Design review of a minibinder against an Actinomycetes TfoX N-terminal domain-containing protein

The surface this binder covers is a patch of strands and loops, rich in methionine, with a tryptophan, a phenylalanine and several basic side chains. It belongs to a TfoX N-terminal domain-containing protein from Actinomycetes. All structures and binding effects described here are computed, and none has been measured.

Target sequence: MVDEALGARVRAALADHLAACGAGAGPGGSAVGEKRMFGGLAFLLDGRMAVVVSTRSGGLMVRVPIEDRGELLASAGVRPMQMRGSDMRGWVVVDTAELADDAVLRRWVAIGARTAASVPAR

Starting binder, 73 residues: SEEDVVIKDLSGFEDTMAGIESEEDIKLELGSAVDYIRERIKDERTFRRILRRLRDSLRHYRKYGRILLRILQ

Modelled complex:
Amino acid sequence: MVDEALGARVRAALADHLAACGAGAGPGGSAVGEKRMFGGLAFLLDGRMAVVVSTRSGGLMVRVPIEDRGELLASAGVRPMQMRGSDMRGWVVVDTAELADDAVLRRWVAIGARTAASVPAR
Amino acid sequence: SEEDVVIKDLSGFEDTMAGIESEEDIKLELGSAVDYIRERIKDERTFRRILRRLRDSLRHYRKYGRILLRILQ
Repeated sequence: MVDEALGARVRAALADHLAACGAGAGPGGSAVGEKRMFGGLAFLLDGRMAVVVSTRSGGLMVRVPIEDRGELLASAGVRPMQMRGSDMRGWVVVDTAELADDAVLRRWVAIGARTAASVPAR
Repeated sequence: SEEDVVIKDLSGFEDTMAGIESEEDIKLELGSAVDYIRERIKDERTFRRILRRLRDSLRHYRKYGRILLRILQ
């Protein structure tokens, strides 16, 4: 079951992040998308997943730069993301307990959004 | 039935995939779908039938079919 309250907080944090970055609100700047998927509620920038409110792990899946992965995994309540024996090295999972502080949530959303913006479109 | 619920939940899955561009994102969504199906469908024959339906719905996206098969290994 998707945590709808966390989803609403993530939506607000992502909107605030994009506004602060000077990106145009709405379709003219970056196309912000939401998709309900089997892994959870995904938030996308121009078709690239930035963060996912997870249904299975009870946390926030965050796209991260590969070079930062090790440092970010050292953070409290952050775990590697693994899918059916595949290493999802571009992702980490942040436990819901760590996200109670809105400043922490916003920091993780910003990491995911910036990382997704750096992924080349196909 | 459980099968009918799963089939209903998979409705529109092809449209959901249409906006996903990276192989890693495709793997995440497909792996999550397989996990969802396996959790709800215990009968092996029914499971295979649903996976075949899923694979057939993705036939216009050959990369997706290959990723799905890799996930099942």

At the start, binder helix 3 supplies most of the interface. Its L28 sits against target M81, M88 and W91, and its E24 and D25 form salt bridges with target R63. Binder L10, F13, S32, A33 and Y36 gather around target F38.

Trial 1 makes E24→D + L28→I in helix 3. Besides pairing with target R63, E24 touches target M88, W91 and the G90 backbone, close to where L28 sits. In this model, the pair appears to improve binding, and both changes carry forward. D24 retains only target M88, while I28 keeps the leucine's partners and adds target M37, M49 and M61. The branched isoleucine probably fits the methionines better, though its effect is not isolated.

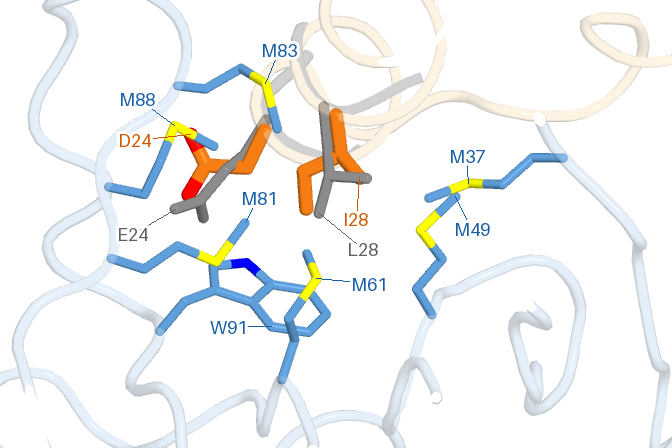
E24→D + L28→I, with old side chains gray, new ones orange, and target residues including M37, M49, M88 and W91 blue. The close-ups each come from a single predicted structure, whose polar contacts are dashed; the text goes by what most predictions agree on, which may be fewer bonds.

Trial 2 tries M17→G + K27→E. M17 in helix 2 only grazes target K35, while K27 hydrogen-bonds to target S86 and rests on M88. The prediction for this variant is a loss in affinity. E27 pairs with target R84 and the G17 backbone bonds to target K35, but binder D24, I28 and S32 each lose some packing. The polar gains may not repay that loss, and glycine may loosen helix 2.

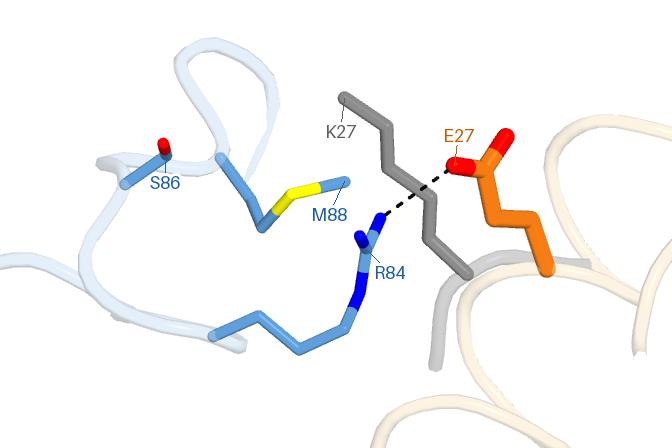
K27→E beside target R84, S86 and M88.

Trial 3 makes S22→T + D24→L. Loop residue S22 lies at the edge of contact with target R63, and D24 leans on target M88. Next to the best design so far, the variant is predicted to bind far worse. It has no reliable placement on the target, so new contacts cannot be read. Removing an acid near target R63 is one plausible cause.

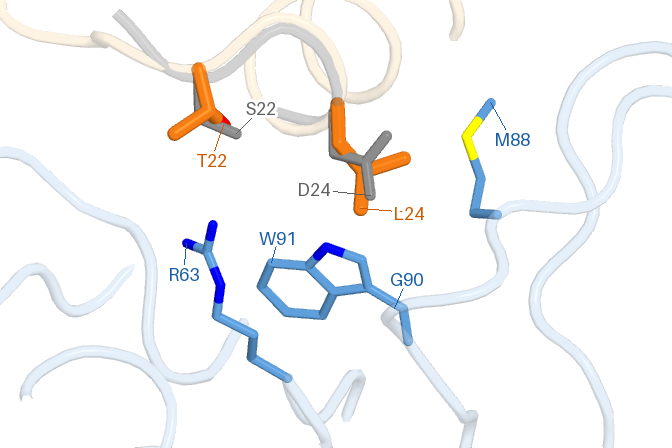
S22→T + D24→L with target R63, M88, G90 and W91.

Trial 4 tests K27→I + D35→G. K27 touches target S86 and M88, while D35, further along helix 3, touches target R56 and pairs with R84. Compared with the best design so far, this binder shows a predicted gain in affinity, and both changes stay. I27 lies against target M83 and M88, binder R70 now bonds to target S86, and G35 has no lasting contact. A nonpolar side chain beside the methionines likely outweighs the lost salt bridges, although G35 could also contribute.

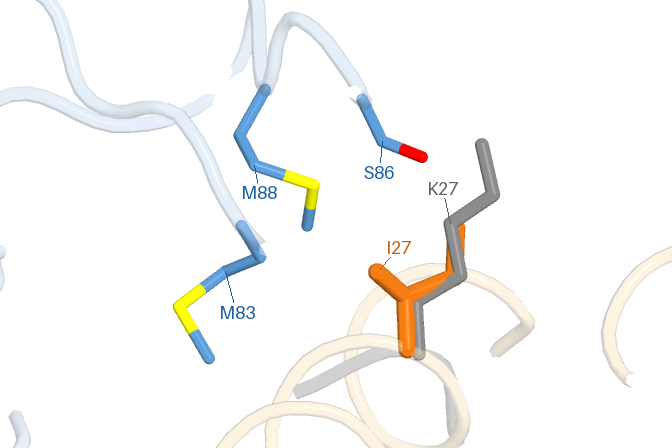
K27→I beside target M83, S86 and M88.

Trial 5 makes I27→T + E29→Y. I27 covers target M83 and M88, and E29 in helix 3 forms a salt bridge with target K35. In the calculation, this set underperforms the best design so far. T27 keeps the same neighbours, and Y29 lies across target K35, M37 and M49. The ring apparently cannot replace the charge pair, or the more polar threonine suits the methionines less well.

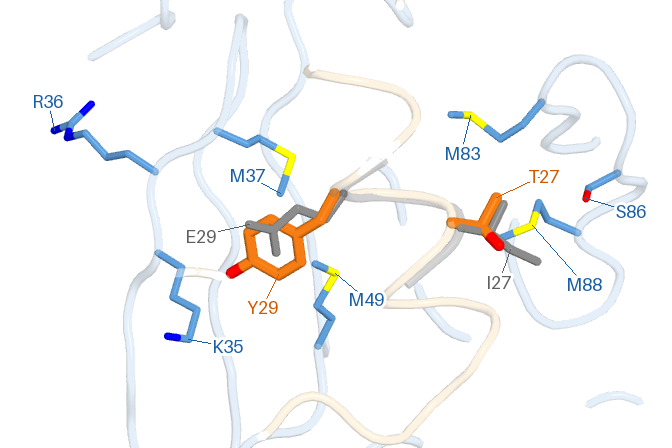
I27→T + E29→Y with target K35, M37, M49, M83 and M88.

Trial 6 tries D25→H + R70→K. D25 pairs with target R63, touches target M49 and hydrogen-bonds to its backbone, while R70 in helix 5 bonds to target S86. As modelled, the changes leave the binder far worse at binding. H25 still touches target M49 but makes neither polar interaction, and K70 turns to target G85. Losing an aspartate that satisfies both a charge and a backbone group is the likelier cause.

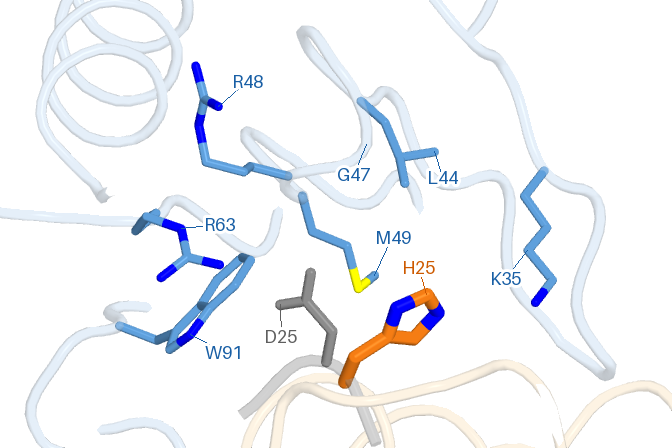
D25→H near target R48, M49 and R63.

Trial 7 makes E29→D + I71→Q. E29 pairs with target K35, and I71 in helix 5 just brushes target R84. The computed result is lower affinity. D29 keeps the salt bridge and Q71 settles against target R84, but binder R70 loses its bond to target S86. Charge alone may be insufficient at position 29, or the change at 71 may disturb its neighbour.

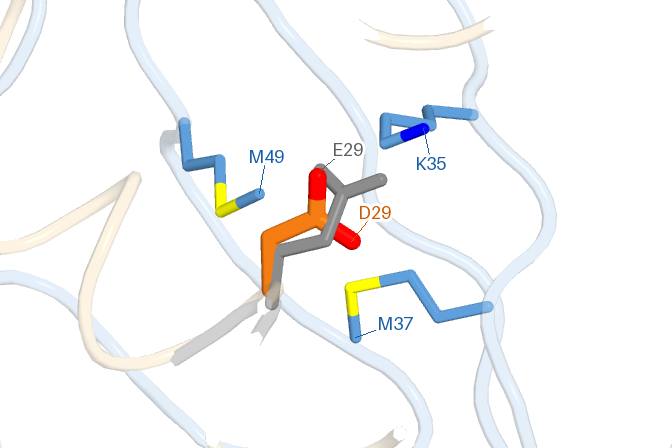
E29→D with target K35, M37 and M49.

Trial 8 tests F13→E + E29→S. F13 in helix 2 rests against target F38, and E29 holds target K35. This variant is expected to bind far more weakly than the best design so far. E13 still touches target F38, while S29 gives up target K35 and scarcely reaches M37 and M49. Both the broken salt bridge and a carboxylate beside a nonpolar ring are likely costs.

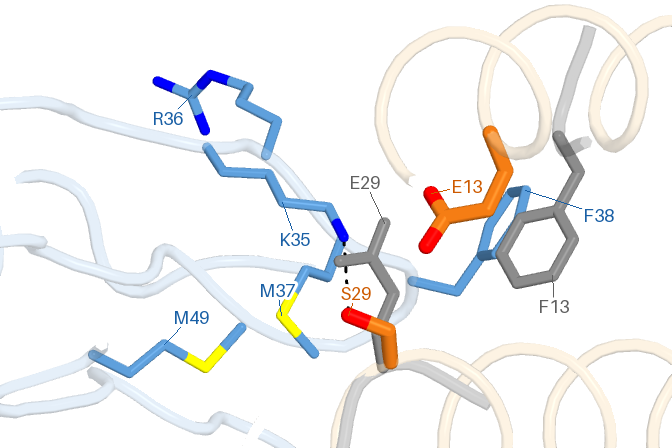
F13→E + E29→S with target K35, M37, F38 and M49.

Trial 9 makes L10→F + E29→D. L10 in helix 1 touches target F38, and E29 both lies along and pairs with target K35. Against the best design so far, this binder shows a large predicted loss of affinity. F10 stays on target F38 and D29 keeps only the salt bridge, while hydrogen bonds to target W91 and S86 disappear. The loss exceeds that in trial 7, which also has D29, hinting that phenylalanine fits position 10 poorly.

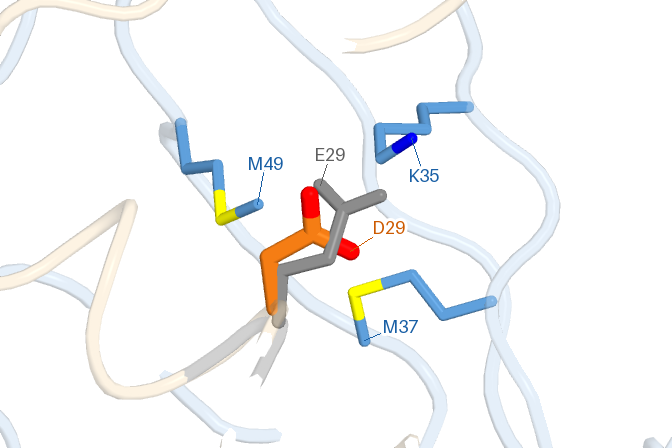
E29→D beside target K35, M37 and M49.

Trial 10 tries E21→H + G31→W. Loop residue E21 touches target R122, and G31 in helix 3 has only glancing contact with target M83 and R84. The set falls far short of the best design so far in predicted binding. W31 reaches target R56, S57, M61, M81 and M83, binder I28 trades target M81 for M61, and H21 leaves target R122. The bulky ring may crowd the methionine patch, and the lost acid may matter too.

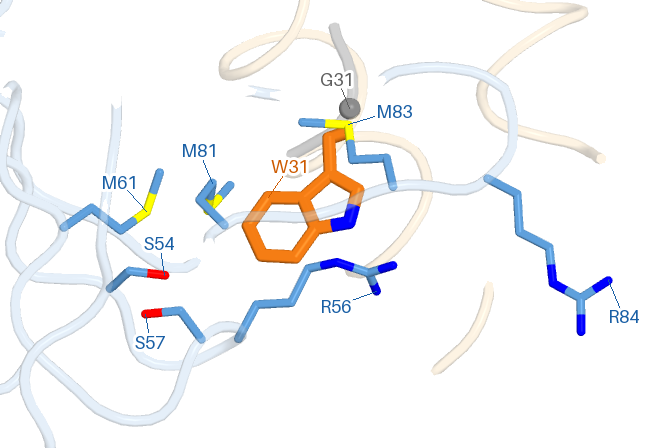
G31→W among target R56, S57, M61, M81 and M83.

Trial 11 makes E21→N + I28→M. E21 rests on target R122, and I28 sits among target M37, M49, M81, M88 and W91. In the model, the pair appears to weaken binding greatly. M28 exchanges target M37 for M83, N21 makes only faint contacts, and hydrogen bonds to target W91 and S86 are lost. Flexible methionine may seat the helix less firmly, though this trial and trial 10 also share the removal of E21.

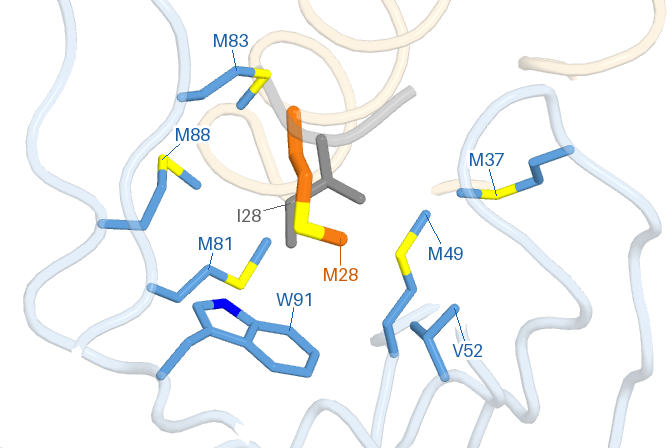
I28→M among target M37, M49, M81, M83, M88 and W91.

Trial 12 tests A33→I + V34→I in helix 3, where A33 touches target F38 and V34 touches target R84. The predicted outcome is a drop in affinity. Both isoleucines keep those partners and add none, while binder E29 loses its packing against target K35 and binder R70 its bond to target S86. The extra bulk may nudge the helix out of position.

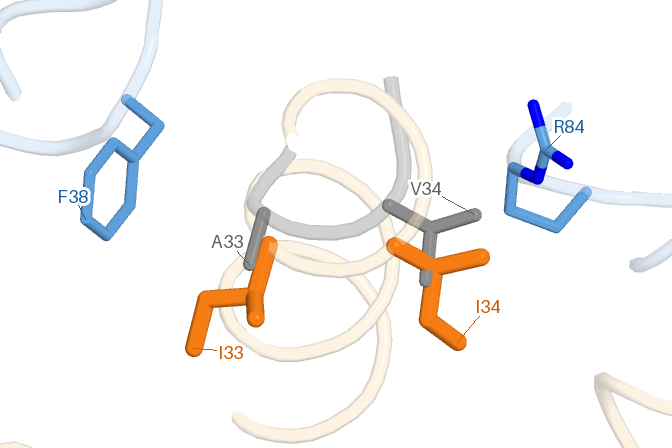
A33→I + V34→I beside target F38 and R84.

Trial 13 makes I27→N + I28→V, at the isoleucines that together cover target M37, M49, M81, M83, M88 and W91. Beside the best design so far, this variant is modelled as binding far worse. No dependable bound arrangement emerges. A polar residue at 27 and a smaller one at 28 presumably remove too much nonpolar surface from the centre of the interface.

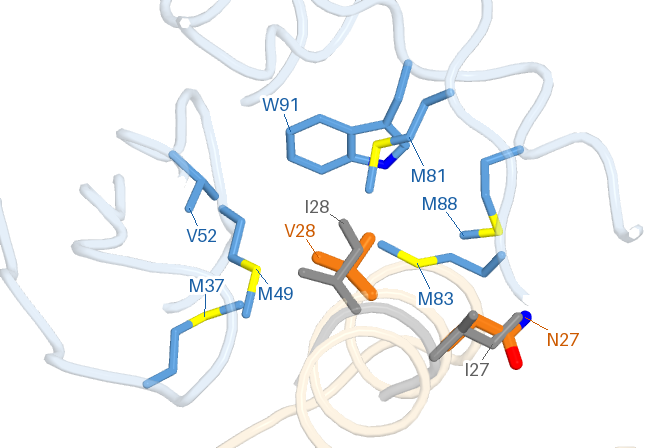
I27→N + I28→V with target M37, M49, M81, M83, M88 and W91.

Trial 14 tries D24→M + I27→L. At this stage D24 touches target M88 and hydrogen-bonds to target W91, and I27 meets target M83 and M88. Relative to the best design so far, the binder shows a large computed loss of affinity. Its position is too uncertain to assign contacts. As in trial 3, a nonpolar residue replaces D24, which suggests the acid matters, although neither trial changes it alone.

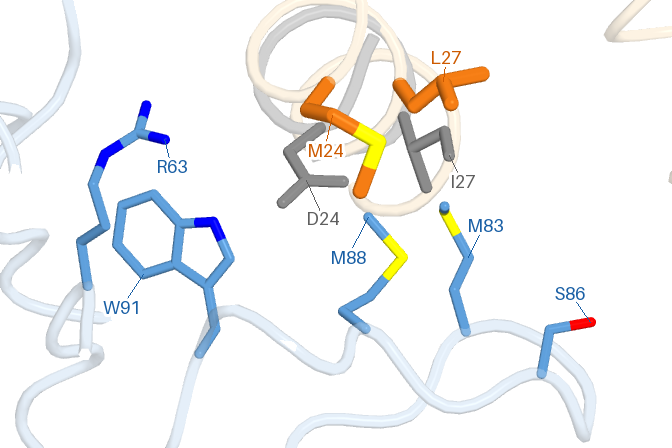
D24→M + I27→L with target R63, M83, M88 and W91.

Trial 15 makes D25→N + E29→I. D25 engages target R63 and the M49 backbone, and E29 engages target K35. This set is predicted to trail the best design so far by a wide margin. The model cannot settle on a complex. Neither replacement can form a salt bridge, so the binder probably loses its hold on both basic residues at once.

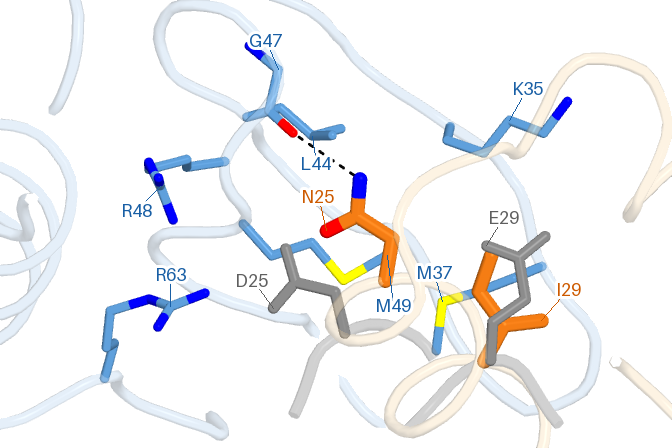
D25→N + E29→I with target K35, M49 and R63.

Trial 16 tests L10→M + I28→Y. L10 borders target F38, and I28 occupies the methionine patch beside target W91. In this model, the changes appear to leave binding weaker. M10 stays on target F38, while Y28 spreads over a wider area and hydrogen-bonds to target S54 and the G39 backbone. The binder shifts, and its D24 loses target M88 and the bond to W91. Tyrosine seems to fit only by displacing other interactions.

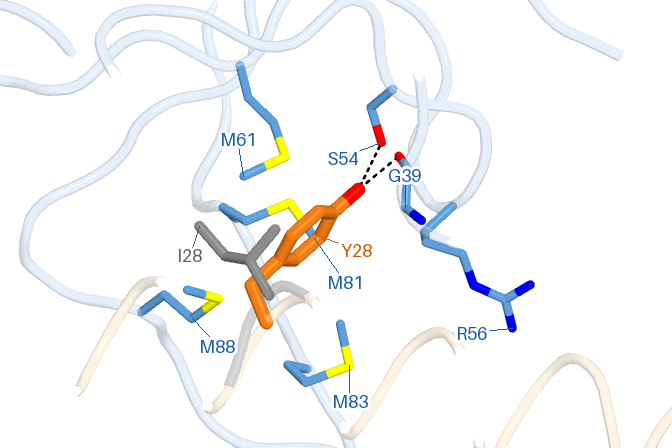
I28→Y among target G39, S54, R56, M61, M81, M83 and M88.

Trial 17 makes D4→A + S22→D. D4 in helix 1 has no persistent target contact, and S22 only skims target R63. The prediction here is a gain in affinity, and both changes are kept. D22 forms a salt bridge with target R63 and touches R48, while binder I28, E29 and E39 pick up target M61, M49 and R56, respectively. Another acid beside the arginines is the likely reason. A4 remains out of contact, but an indirect effect is possible.

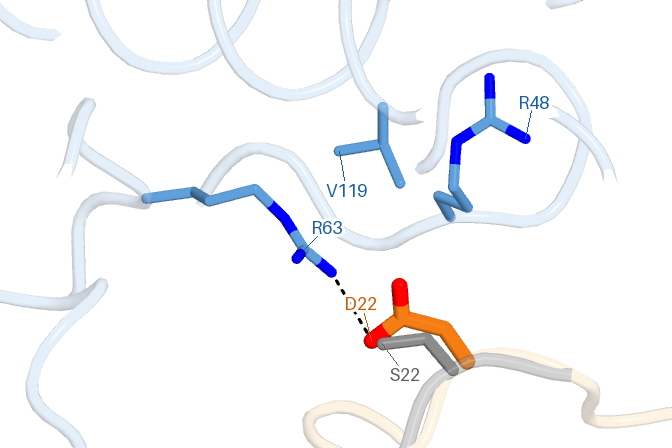
S22→D near target R48, R63 and V119.

Trial 18 tries F13→V + D15→E in helix 2. F13 lies against target F38, and D15 has no regular partner on the target. The variant is predicted to bind less well than the best design so far. V13 still reaches target F38 and E15 stays free, but binder T16, E29 and S32 lose contacts with target K35, M49 and F38, respectively. The smaller valine may support this side of the interface less well.

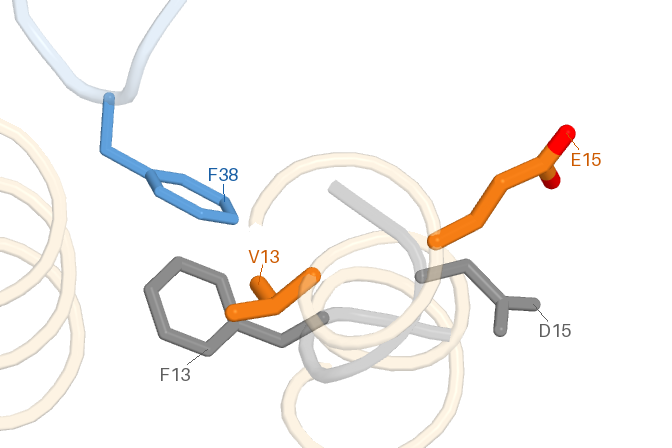
F13→V + D15→E with target F38.

The best design overall comes from trial 17 and carries D4→A + S22→D + E24→D + K27→I + L28→I + D35→G. It is predicted to bind far better than the start, with a confidently modelled interface.

Final binder sequence: SEEAVVIKDLSGFEDTMAGIEDEDDIIIELGSAVGYIRERIKDERTFRRILRRLRDSLRHYRKYGRILLRILQ

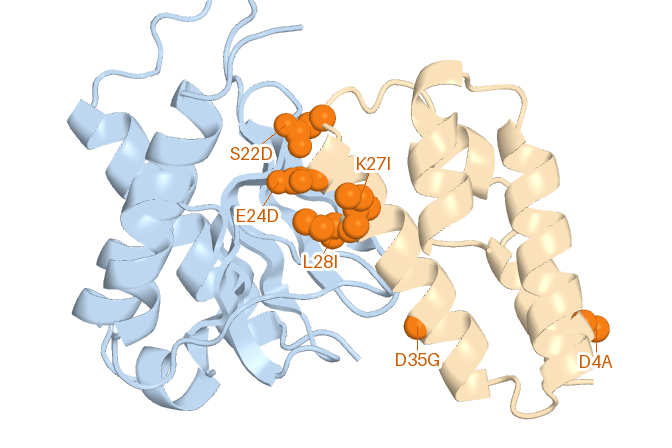
The whole final complex, with the target pale blue, the binder pale orange, and side chains that differ from the start as orange spheres.

For this target, the predictions favor a nonpolar centre edged with acids, with the caution that every change was tested in a pair. Isoleucines at binder positions 27 and 28 cover the target's methionines, and the latter also meets target W91. Aspartates at binder 22, 24 and 25 converge on target R63, with D24 also bonding to target W91 and D25 to the target M49 backbone. Glutamate at binder 29 pairs with target K35, and every variant replacing it fares worse. Around target F38, the preferred binder residues remain leucine at 10, phenylalanine at 13 and a small alanine at 33.

The predictions argue against removing the acids at binder 24, 25 and 29, putting polar residues at 27, reshaping 28, or adding bulk at 31, 33 and 34. Large aromatic side chains at 28 and 31 touch more of the target, yet the variants carrying them are expected to bind more weakly, so a fit that preserves the surrounding interactions appears to matter more than added contact.